The binder covers a long, varied surface of a DNA-binding helix-turn-helix protein from Morganellaceae. This surface takes in a tryptophan near the N-terminus, a patch where several helices meet, a loop rich in proline and glutamine, and the helical stretch beyond it. All structures here are computed, and effects on binding are judged by how a model scores the interface, with nothing measured.

Target sequence: MSLWKNPDSPLGITGFKDRLNTLIDKNSIRSFASECGISDATIRKYLSGQSLPGIDKVEAIVKYTGCSLEWLVTGKGTQQPAPPNNVTPKEIEAGWDYIFKSLTLEEKHRVISTFNRGGLQALFAEDILDTSRMISNLYQDV

Starting binder, a three-helix miniprotein of 66 residues: SLSEREKRRIKAGLLYMFMLYKNGYPGANPKIALRNAAMAYAEELESEEKKEYVAELYEEISRRLQ

Structure prediction before any mutation:
Amino acid sequence: MSLWKNPDSPLGITGFKDRLNTLIDKNSIRSFASECGISDATIRKYLSGQSLPGIDKVEAIVKYTGCSLEWLVTGKGTQQPAPPNNVTPKEIEAGWDYIFKSLTLEEKHRVISTFNRGGLQALFAEDILDTSRMISNLYQDV
Amino acid sequence: SLSEREKRRIKAGLLYMFMLYKNGYPGANPKIALRNAAMAYAEELESEEKKEYVAELYEEISRRLQ
Repeated sequence: MSLWKNPDSPLGITGFKDRLNTLIDKNSIRSFASECGISDATIRKYLSGQSLPGIDKVEAIVKYTGCSLEWLVTGKGTQQPAPPNNVTPKEIEAGWDYIFKSLTLEEKHRVISTFNRGGLQALFAEDILDTSRMISNLYQDV
Repeated sequence: SLSEREKRRIKAGLLYMFMLYKNGYPGANPKIALRNAAMAYAEELESEEKKEYVAELYEEISRRLQ
């Protein structure tokens, strides 16, 4: 299956129906409408091009989907907004946890040993970018 | 093809991005937050094979979110 790409749509409000259809994707129109607080019939009118939403409906769609407002209205940019800028300490710690849990025991040991020998700089220096050398040193003679 | 190690890394990256979108856009449908996360994360990956794997993960996880 190919990656999602923003489908070609006309720039400006003419392409709104196409961009709305992209946001709904394979999900139920009824479910999407319900989550936005918009009637199923009204969503279907938007999809057919029979009407355009007022600002309140656009806000509801953006709030529910988290899509880029500029993309939805104008077609410019990408469907998804940029990742949130304000990453909390809790989210940073979770990110470390995700990375660490994705490693095998041997890889975890390698990271810990590298940090204990050379600190943070050892993890981000040129030698760390040479991942194959680091891995080879740990597993070469087993 | 992708090694199991690479698959684990990609899944971890997607789950982290999903958490960021869920938290950063409260009230959004979780399936849509996952879609946005998958799109954003796939943009960061270096190969089409890895991007395809993100799409597979998206479909699998999305089915379970209900």

At the start, binder helix 1 lies along the target from Glu91 to Glu107 and reaches the proline-rich loop at Pro81 and Pro83. Helix 2 meets target Tyr64, Thr65, Gln79 and Gln80, while helices 2 and 3 both touch target Trp4. Each design is made from, and compared with, the best design so far, and its mutations carry forward only if it takes that place.

E52K, in helix 3, scores about level with the starting design. The glutamate only grazes target Met1 and Ser2, and the lysine finds no lasting partner, so charge seems to matter little at this edge.

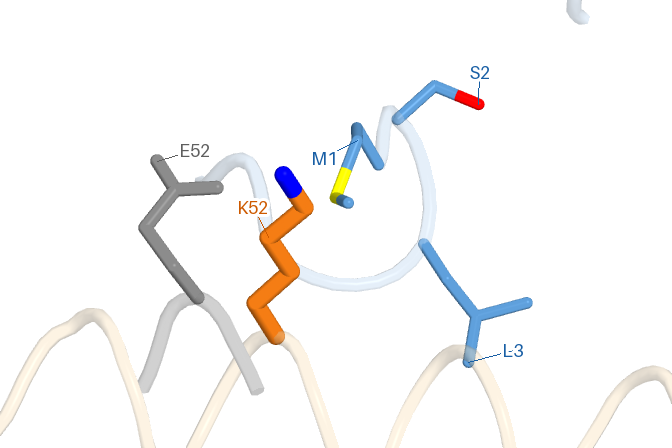
E52K near target Met1, Ser2 and Leu3, with the old side chain in gray, the new one in orange and target residues in blue. The close-ups each come from a single predicted structure, whose polar contacts are dashed; the description keeps to bonds found in a majority of the models.

The predicted effect of Y16F/N23A, both in helix 1, is negative. Binder Tyr16 rests on target Gly95 and Tyr98, whereas phenylalanine meets target Ile135 in a shifted pose. Binder Ala23 touches target Val87 and Glu91 but cannot replace the asparagine's hydrogen bond to Glu91. The bond from binder Arg8 to the backbone of target Ser102 also goes. Either mutation could be responsible.

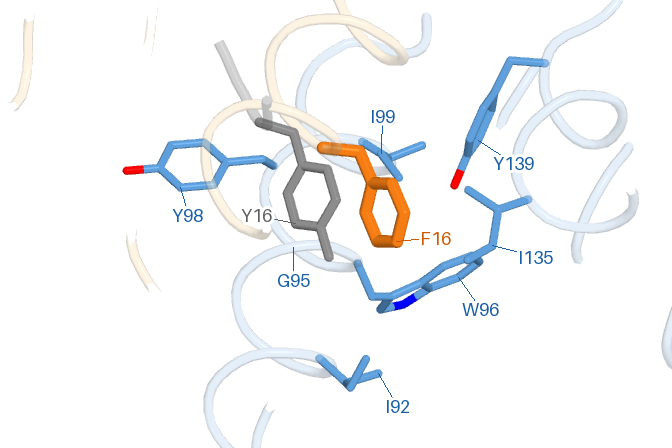
Y16F with target Gly95, Tyr98, Ile135 and nearby residues.

Y21R, near the end of helix 1, scores far below the starting design. The tyrosine lies against target Pro81 and Pro83 and hydrogen-bonds to the Pro81 backbone; with arginine, the binder cannot be placed reliably. Aromatic rings stack well on prolines, and a flexible, charged chain is probably a poor substitute.

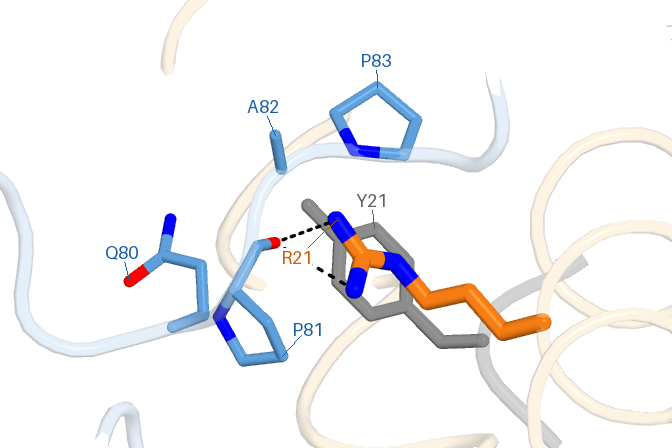
Y21R beside target Gln80, Pro81, Ala82 and Pro83.

With R8E/G24L/A38I/E59D, spread over all three helices, predicted affinity is lower. Binder Arg8 bonds to the backbone of target Ser102 and forms a salt bridge with target Glu107. Glutamate does neither and may be repelled. Binder Leu24 gains target Pro84, Ile38 exchanges target Trp4 for Leu3, and Asp59 loses target Met1. The charge reversal is a plausible cause, though binder Tyr25 also lets go of target Pro81 and Ala82.

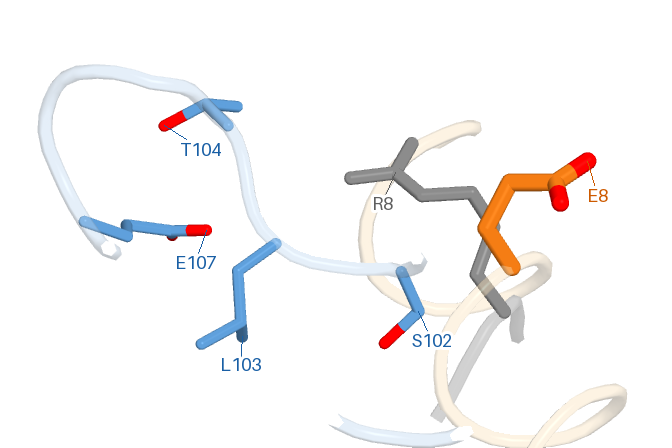
R8E with target Ser102, Leu103, Thr104 and Glu107.

L20Y/Y21F/E48G/K51R is far inferior by the score, and its placement on the target is uncertain. Binder Glu48 and Lys51, in helix 3, have no stable contacts to lose, which points toward helix 1. There a bulkier ring replaces the leucine lying on target Val87 and Glu91, and binder residue 21 loses the hydroxyl that can bond to the loop backbone.

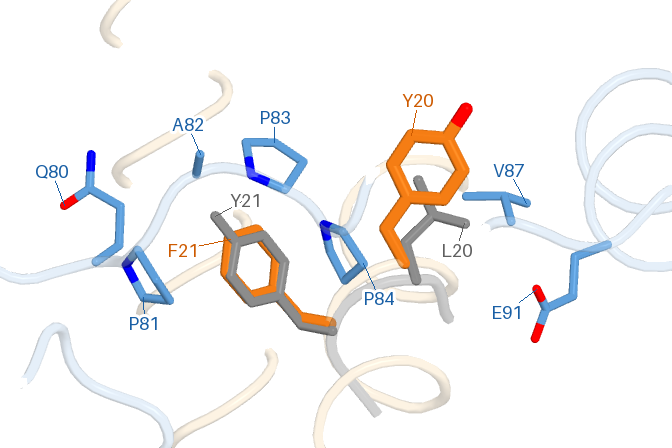
Y21F and L20Y with target Gln80 to Pro84, Val87 and Glu91.

M19A/Y58R scores above the starting design and becomes the best design so far. In helix 1, Met19 lies on target Glu91 and Ala94, while alanine hardly reaches Glu91. In helix 3, Tyr58 brushes target Asp25, and arginine has no regular partner. These contacts do not explain the gain, although alanine's preference for helices may help.

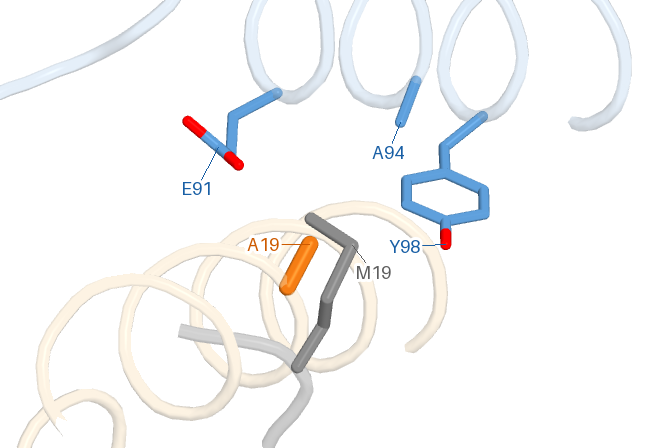
M19A with target Glu91, Ala94 and Tyr98.

On that background, Y21N has a strongly negative predicted effect. The tyrosine now spans target Pro81 to Pro84, and without it no dependable complex emerges. Asparagine can form hydrogen bonds, but it probably lacks both the reach and the broad flat face that this loop calls for.

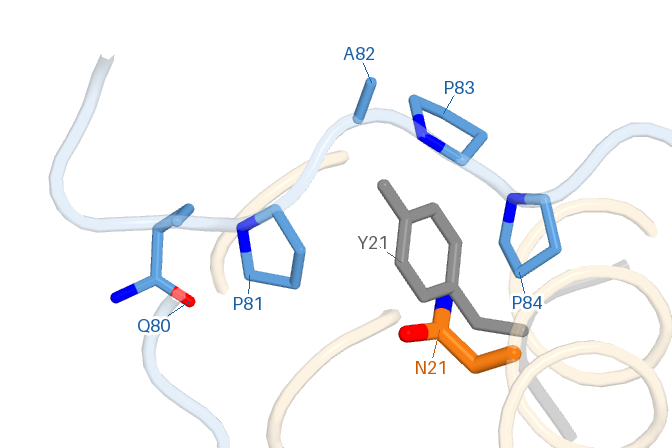
Y21N beside the target loop from Gln80 to Pro84.

Predicted affinity is much lower for A19I/Y21P/Y25F/M39R, whose pose is too uncertain to give new contacts. Binder Ala19 has little contact to lose, but Tyr21 and Tyr25, in the loop after helix 1, hold the target's prolines, and Met39 in helix 2 lies on target Leu3, Gln79 and Gln80. Losing Tyr21 may be enough, given the single mutations there, and proline could also distort the helix.

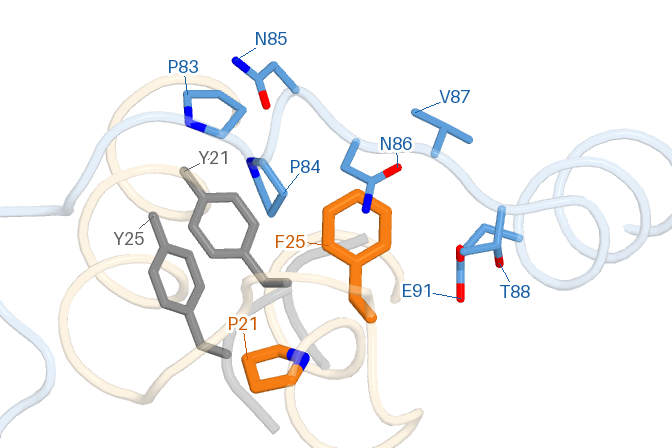
Y25F and Y21P, with the variant laid onto the earlier design's pose, near target Pro83 to Thr88 and Glu91.

R8L/G24V/I32N/M39L scores below the best design so far. In helix 2, Asn32 keeps target Thr65 and bonds to the Tyr64 backbone, while Leu39 keeps both target glutamines and trades Leu3 for Trp4. In helix 1, Val24 meets target Pro84, but Leu8 gives up the bond to target Ser102. The pose shifts, and binder Ala12 and Leu15 leave target Tyr98. New salt bridges to target Glu107 and Arg110 apparently do not compensate.

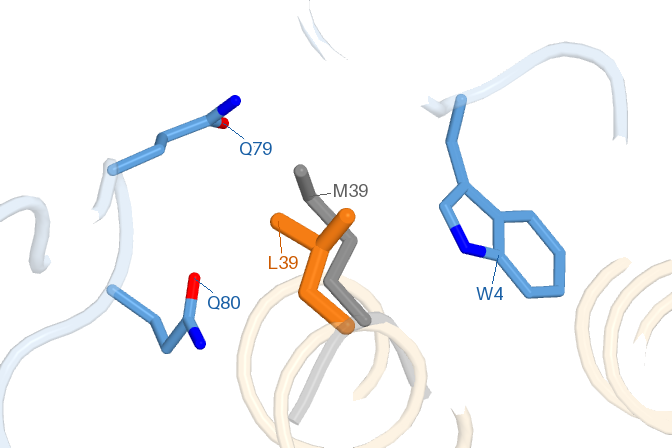
M39L with target Trp4, Gln79 and Gln80, the old binder laid onto the new pose.

For Y21F/M39A/A40H/A55F, the predicted effect is large and negative, and the binder finds no convincing position. The design removes the hydroxyl of binder Tyr21 and most of the Met39 side chain, both facing the target loop. It also puts rings in place of alanines beside target Gln80 and Trp4. Both designs containing Y21F fare badly, which suggests that the hydroxyl matters, though neither isolates it.

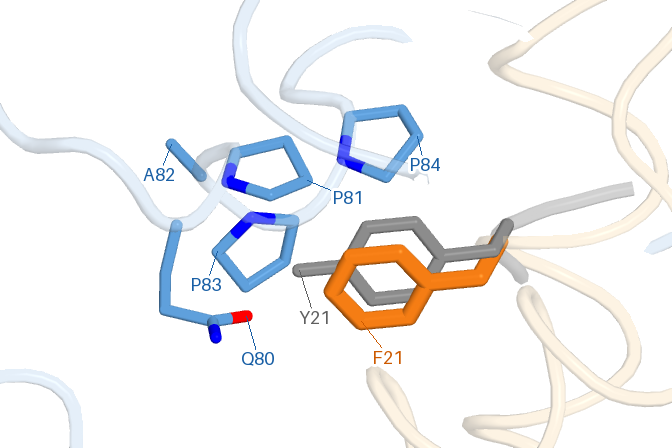
Y21F with target Gln80, Pro81, Ala82, Pro83 and Pro84.

A40V/A42L, in helix 2, scores far below the best design so far. Valine presses on target Gln80, which the alanine only skims, but leucine makes less contact with target Trp4 than the alanine it replaces. Binder Met39 loses target Leu3 and Gln79. Despite new contacts between helix 3 and Trp4, the added bulk seems to disturb the seating of helix 2.

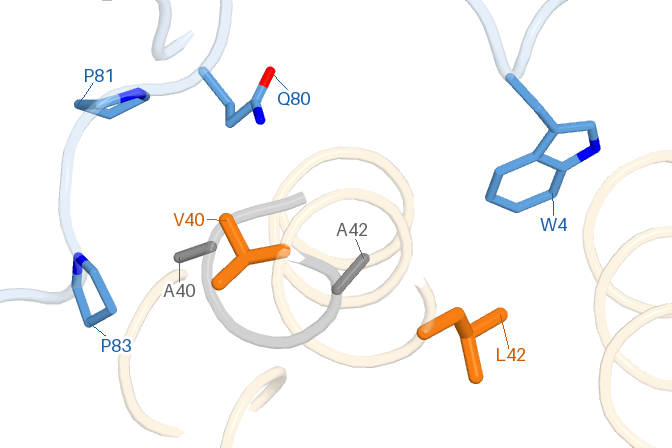
A40V and A42L with target Trp4, Gln80, Pro81 and Pro83.

L15H/E52I is inferior by the score. Leu15, in helix 1, covers the ring of target Tyr98, and the more polar histidine does not stay in contact. Ile52, in helix 3, picks up target Leu3 as binder Met39 loses it. The missing hydrophobic contact with Tyr98 is a likely cost.

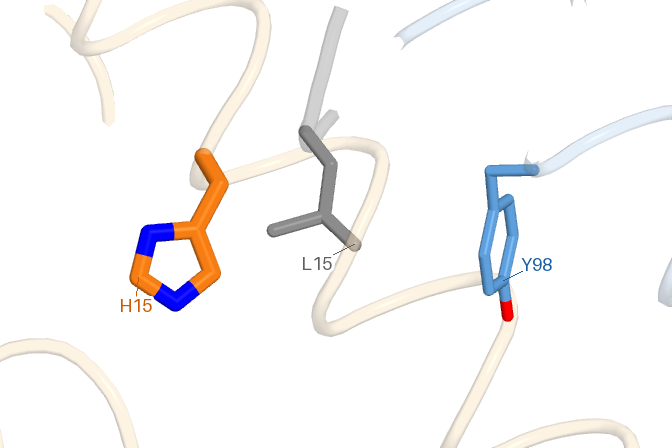
L15H beside target Tyr98.

A12Y/N23K, both in helix 1, lowers predicted affinity sharply. Binder Tyr12 keeps the alanine's contact with target Tyr98 and extends to Ser102, from which it may displace binder Arg8, whose hydrogen bond there disappears. Binder Lys23 touches target Thr88 and Glu91, but the asparagine's hydrogen bond is gone and no salt bridge replaces it. Nearby opposite charges do not necessarily pair.

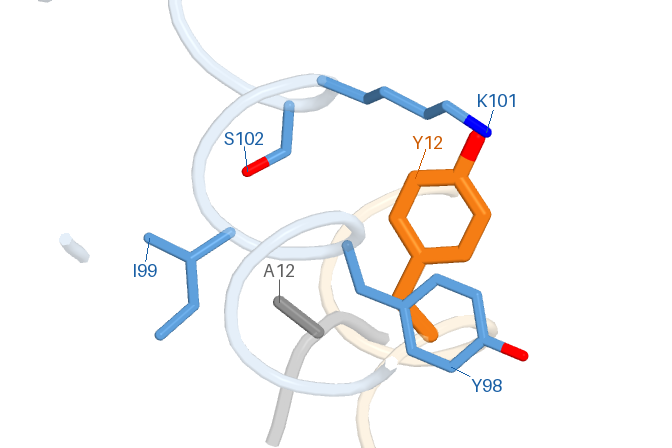
A12Y with target Tyr98, Ile99, Lys101 and Ser102.

By the score, L15I/I32R/M39Q/E43I is greatly inferior, and no trustworthy pose results. Binder Glu43 has only faint contacts, but the other mutations alter nonpolar side chains in the interface: Leu15 on target Tyr98, Ile32 on target Thr65, and Met39 on target Leu3, Gln79 and Gln80. Making the latter two charged or polar may undermine the packing of helix 2, but the effects cannot be separated.

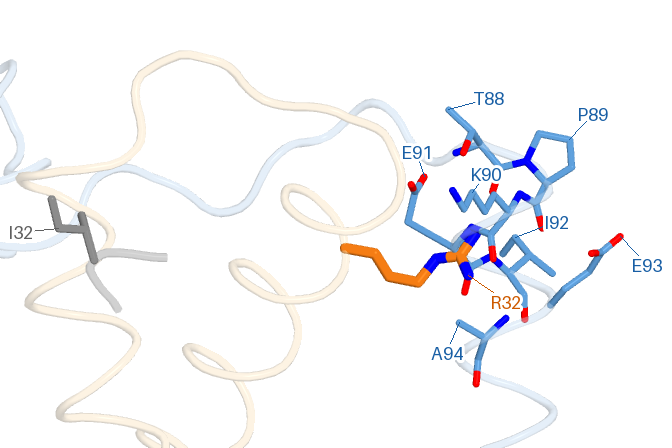
I32R, with the variant laid onto the earlier design's pose, near target Thr88 to Ala94.

I32F, in helix 2, has a positive predicted effect and is carried forward. Isoleucine reaches only target Thr65, while the new ring contacts Leu23, Tyr64, Thr65 and the target's own Phe32. Nearby, binder Ala28 and Asn29 gain backbone hydrogen bonds to target Lys63 and Tyr64. The larger aromatic side chain appears to fill a hydrophobic pocket and settle the adjacent binder loop.

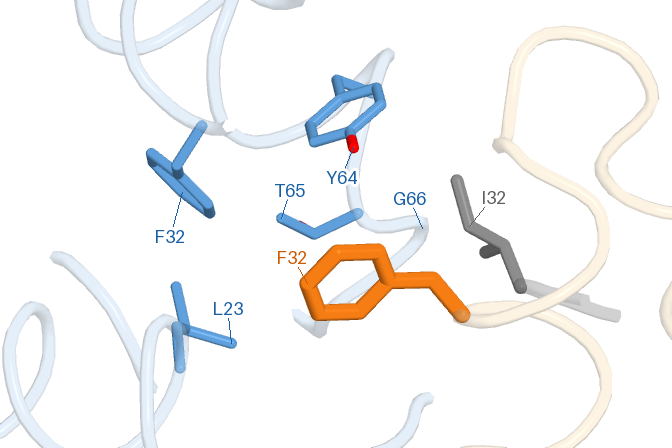
I32F with target Leu23, Phe32, Tyr64, Thr65 and Gly66.

Predicted affinity is higher with R5S/G24A/A33V/R58Y, which becomes the best design so far. Ala24, at the end of helix 1, rests on target Pro84, which glycine scarcely touches, and the restored Tyr58 meets target Leu3. Binder Tyr21 gains a bond to the backbone of target Ala82 as binder Tyr25 loses its own. Ser5 forfeits a salt bridge with target Glu107, and residue 33, in helix 2, stays off the target. Added nonpolar contact may outweigh the lost charge pair, but no single mutation can be credited.

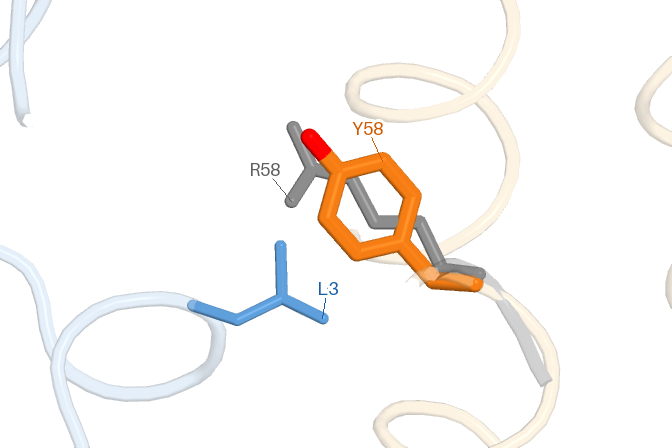
R58Y beside target Leu3.

A55E/E59Q, in helix 3, leaves predicted affinity essentially unchanged and is not kept. Binder Glu55 retains the alanine's contact with target Trp4 and adds packing and a hydrogen bond at target Leu3, while residue 59 has no lasting contact in either form. The cost of stripping water from glutamate may cancel the new bond.

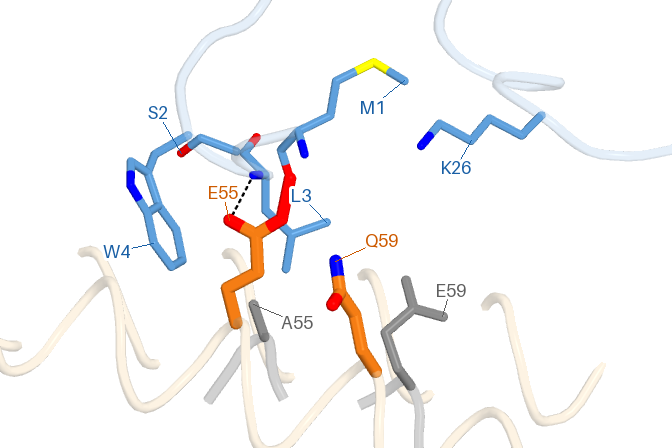
A55E and E59Q with target Met1 to Trp4 and Lys26.

The predicted effect of E48R, also in helix 3, is neutral, so the glutamate stays. A glancing contact with target Trp4 gives way to one with Met1, and binder Asn36 loses target Pro81. As at binder position 52, the side chain seems too peripheral for its charge to count.

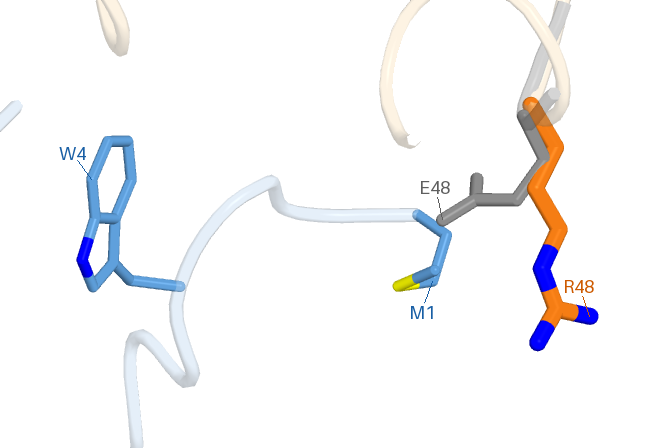
E48R with target Met1 and Trp4.

The best design overall carries R5S/M19A/G24A/I32F/A33V, with position 58 back to its original tyrosine. It scores far above the starting design, and its interface is predicted with confidence.

Final sequence: SLSESEKRRIKAGLLYMFALYKNAYPGANPKFVLRNAAMAYAEELESEEKKEYVAELYEEISRRLQ

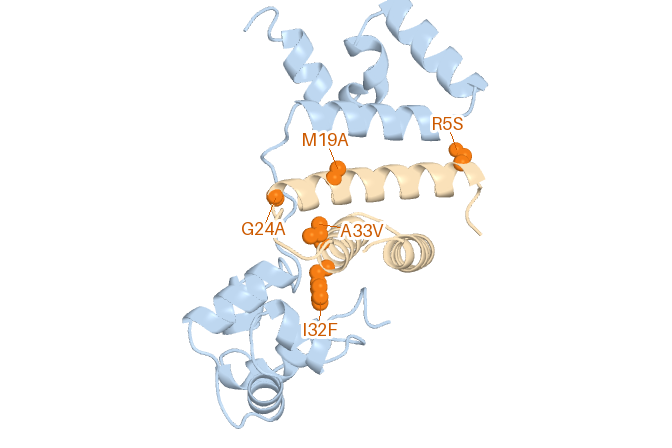
The whole final complex, with the target in pale blue, the binder in pale orange and side chains that differ from the start as orange spheres.

The predictions favor two aromatic anchors on the binder, each supported by single mutations. Tyrosine at 21 lies on target Pro81, Pro83 and Pro84 and hydrogen-bonds to the loop backbone, and every design that replaces it scores far lower. Phenylalanine at 32 suits the pocket of target Leu23, Phe32, Tyr64 and Thr65 better than isoleucine does.

The other preferences rest on combined mutations and are less certain. In helix 1, the predictions favor arginine at 8 for the backbone of target Ser102, alanine at 12 and leucine at 15 for target Tyr98, tyrosine at 16 over target Gly95, and asparagine at 23 for target Glu91, with alanines at 19 and 24. In helix 2, they favor methionine at 39 against target Leu3, Gln79 and Gln80. Binder Arg35 and Asn36 also bond to the target backbone, though no design tests them. The changes to avoid are extra bulk at binder positions 12, 40 and 42, polar replacements at 15, 32 and 39, and loss of the hydrogen-bonding side chains at 8, 21 and 23. Changing charge along helix 3, near the target's N-terminus, brings no predicted gain on its own.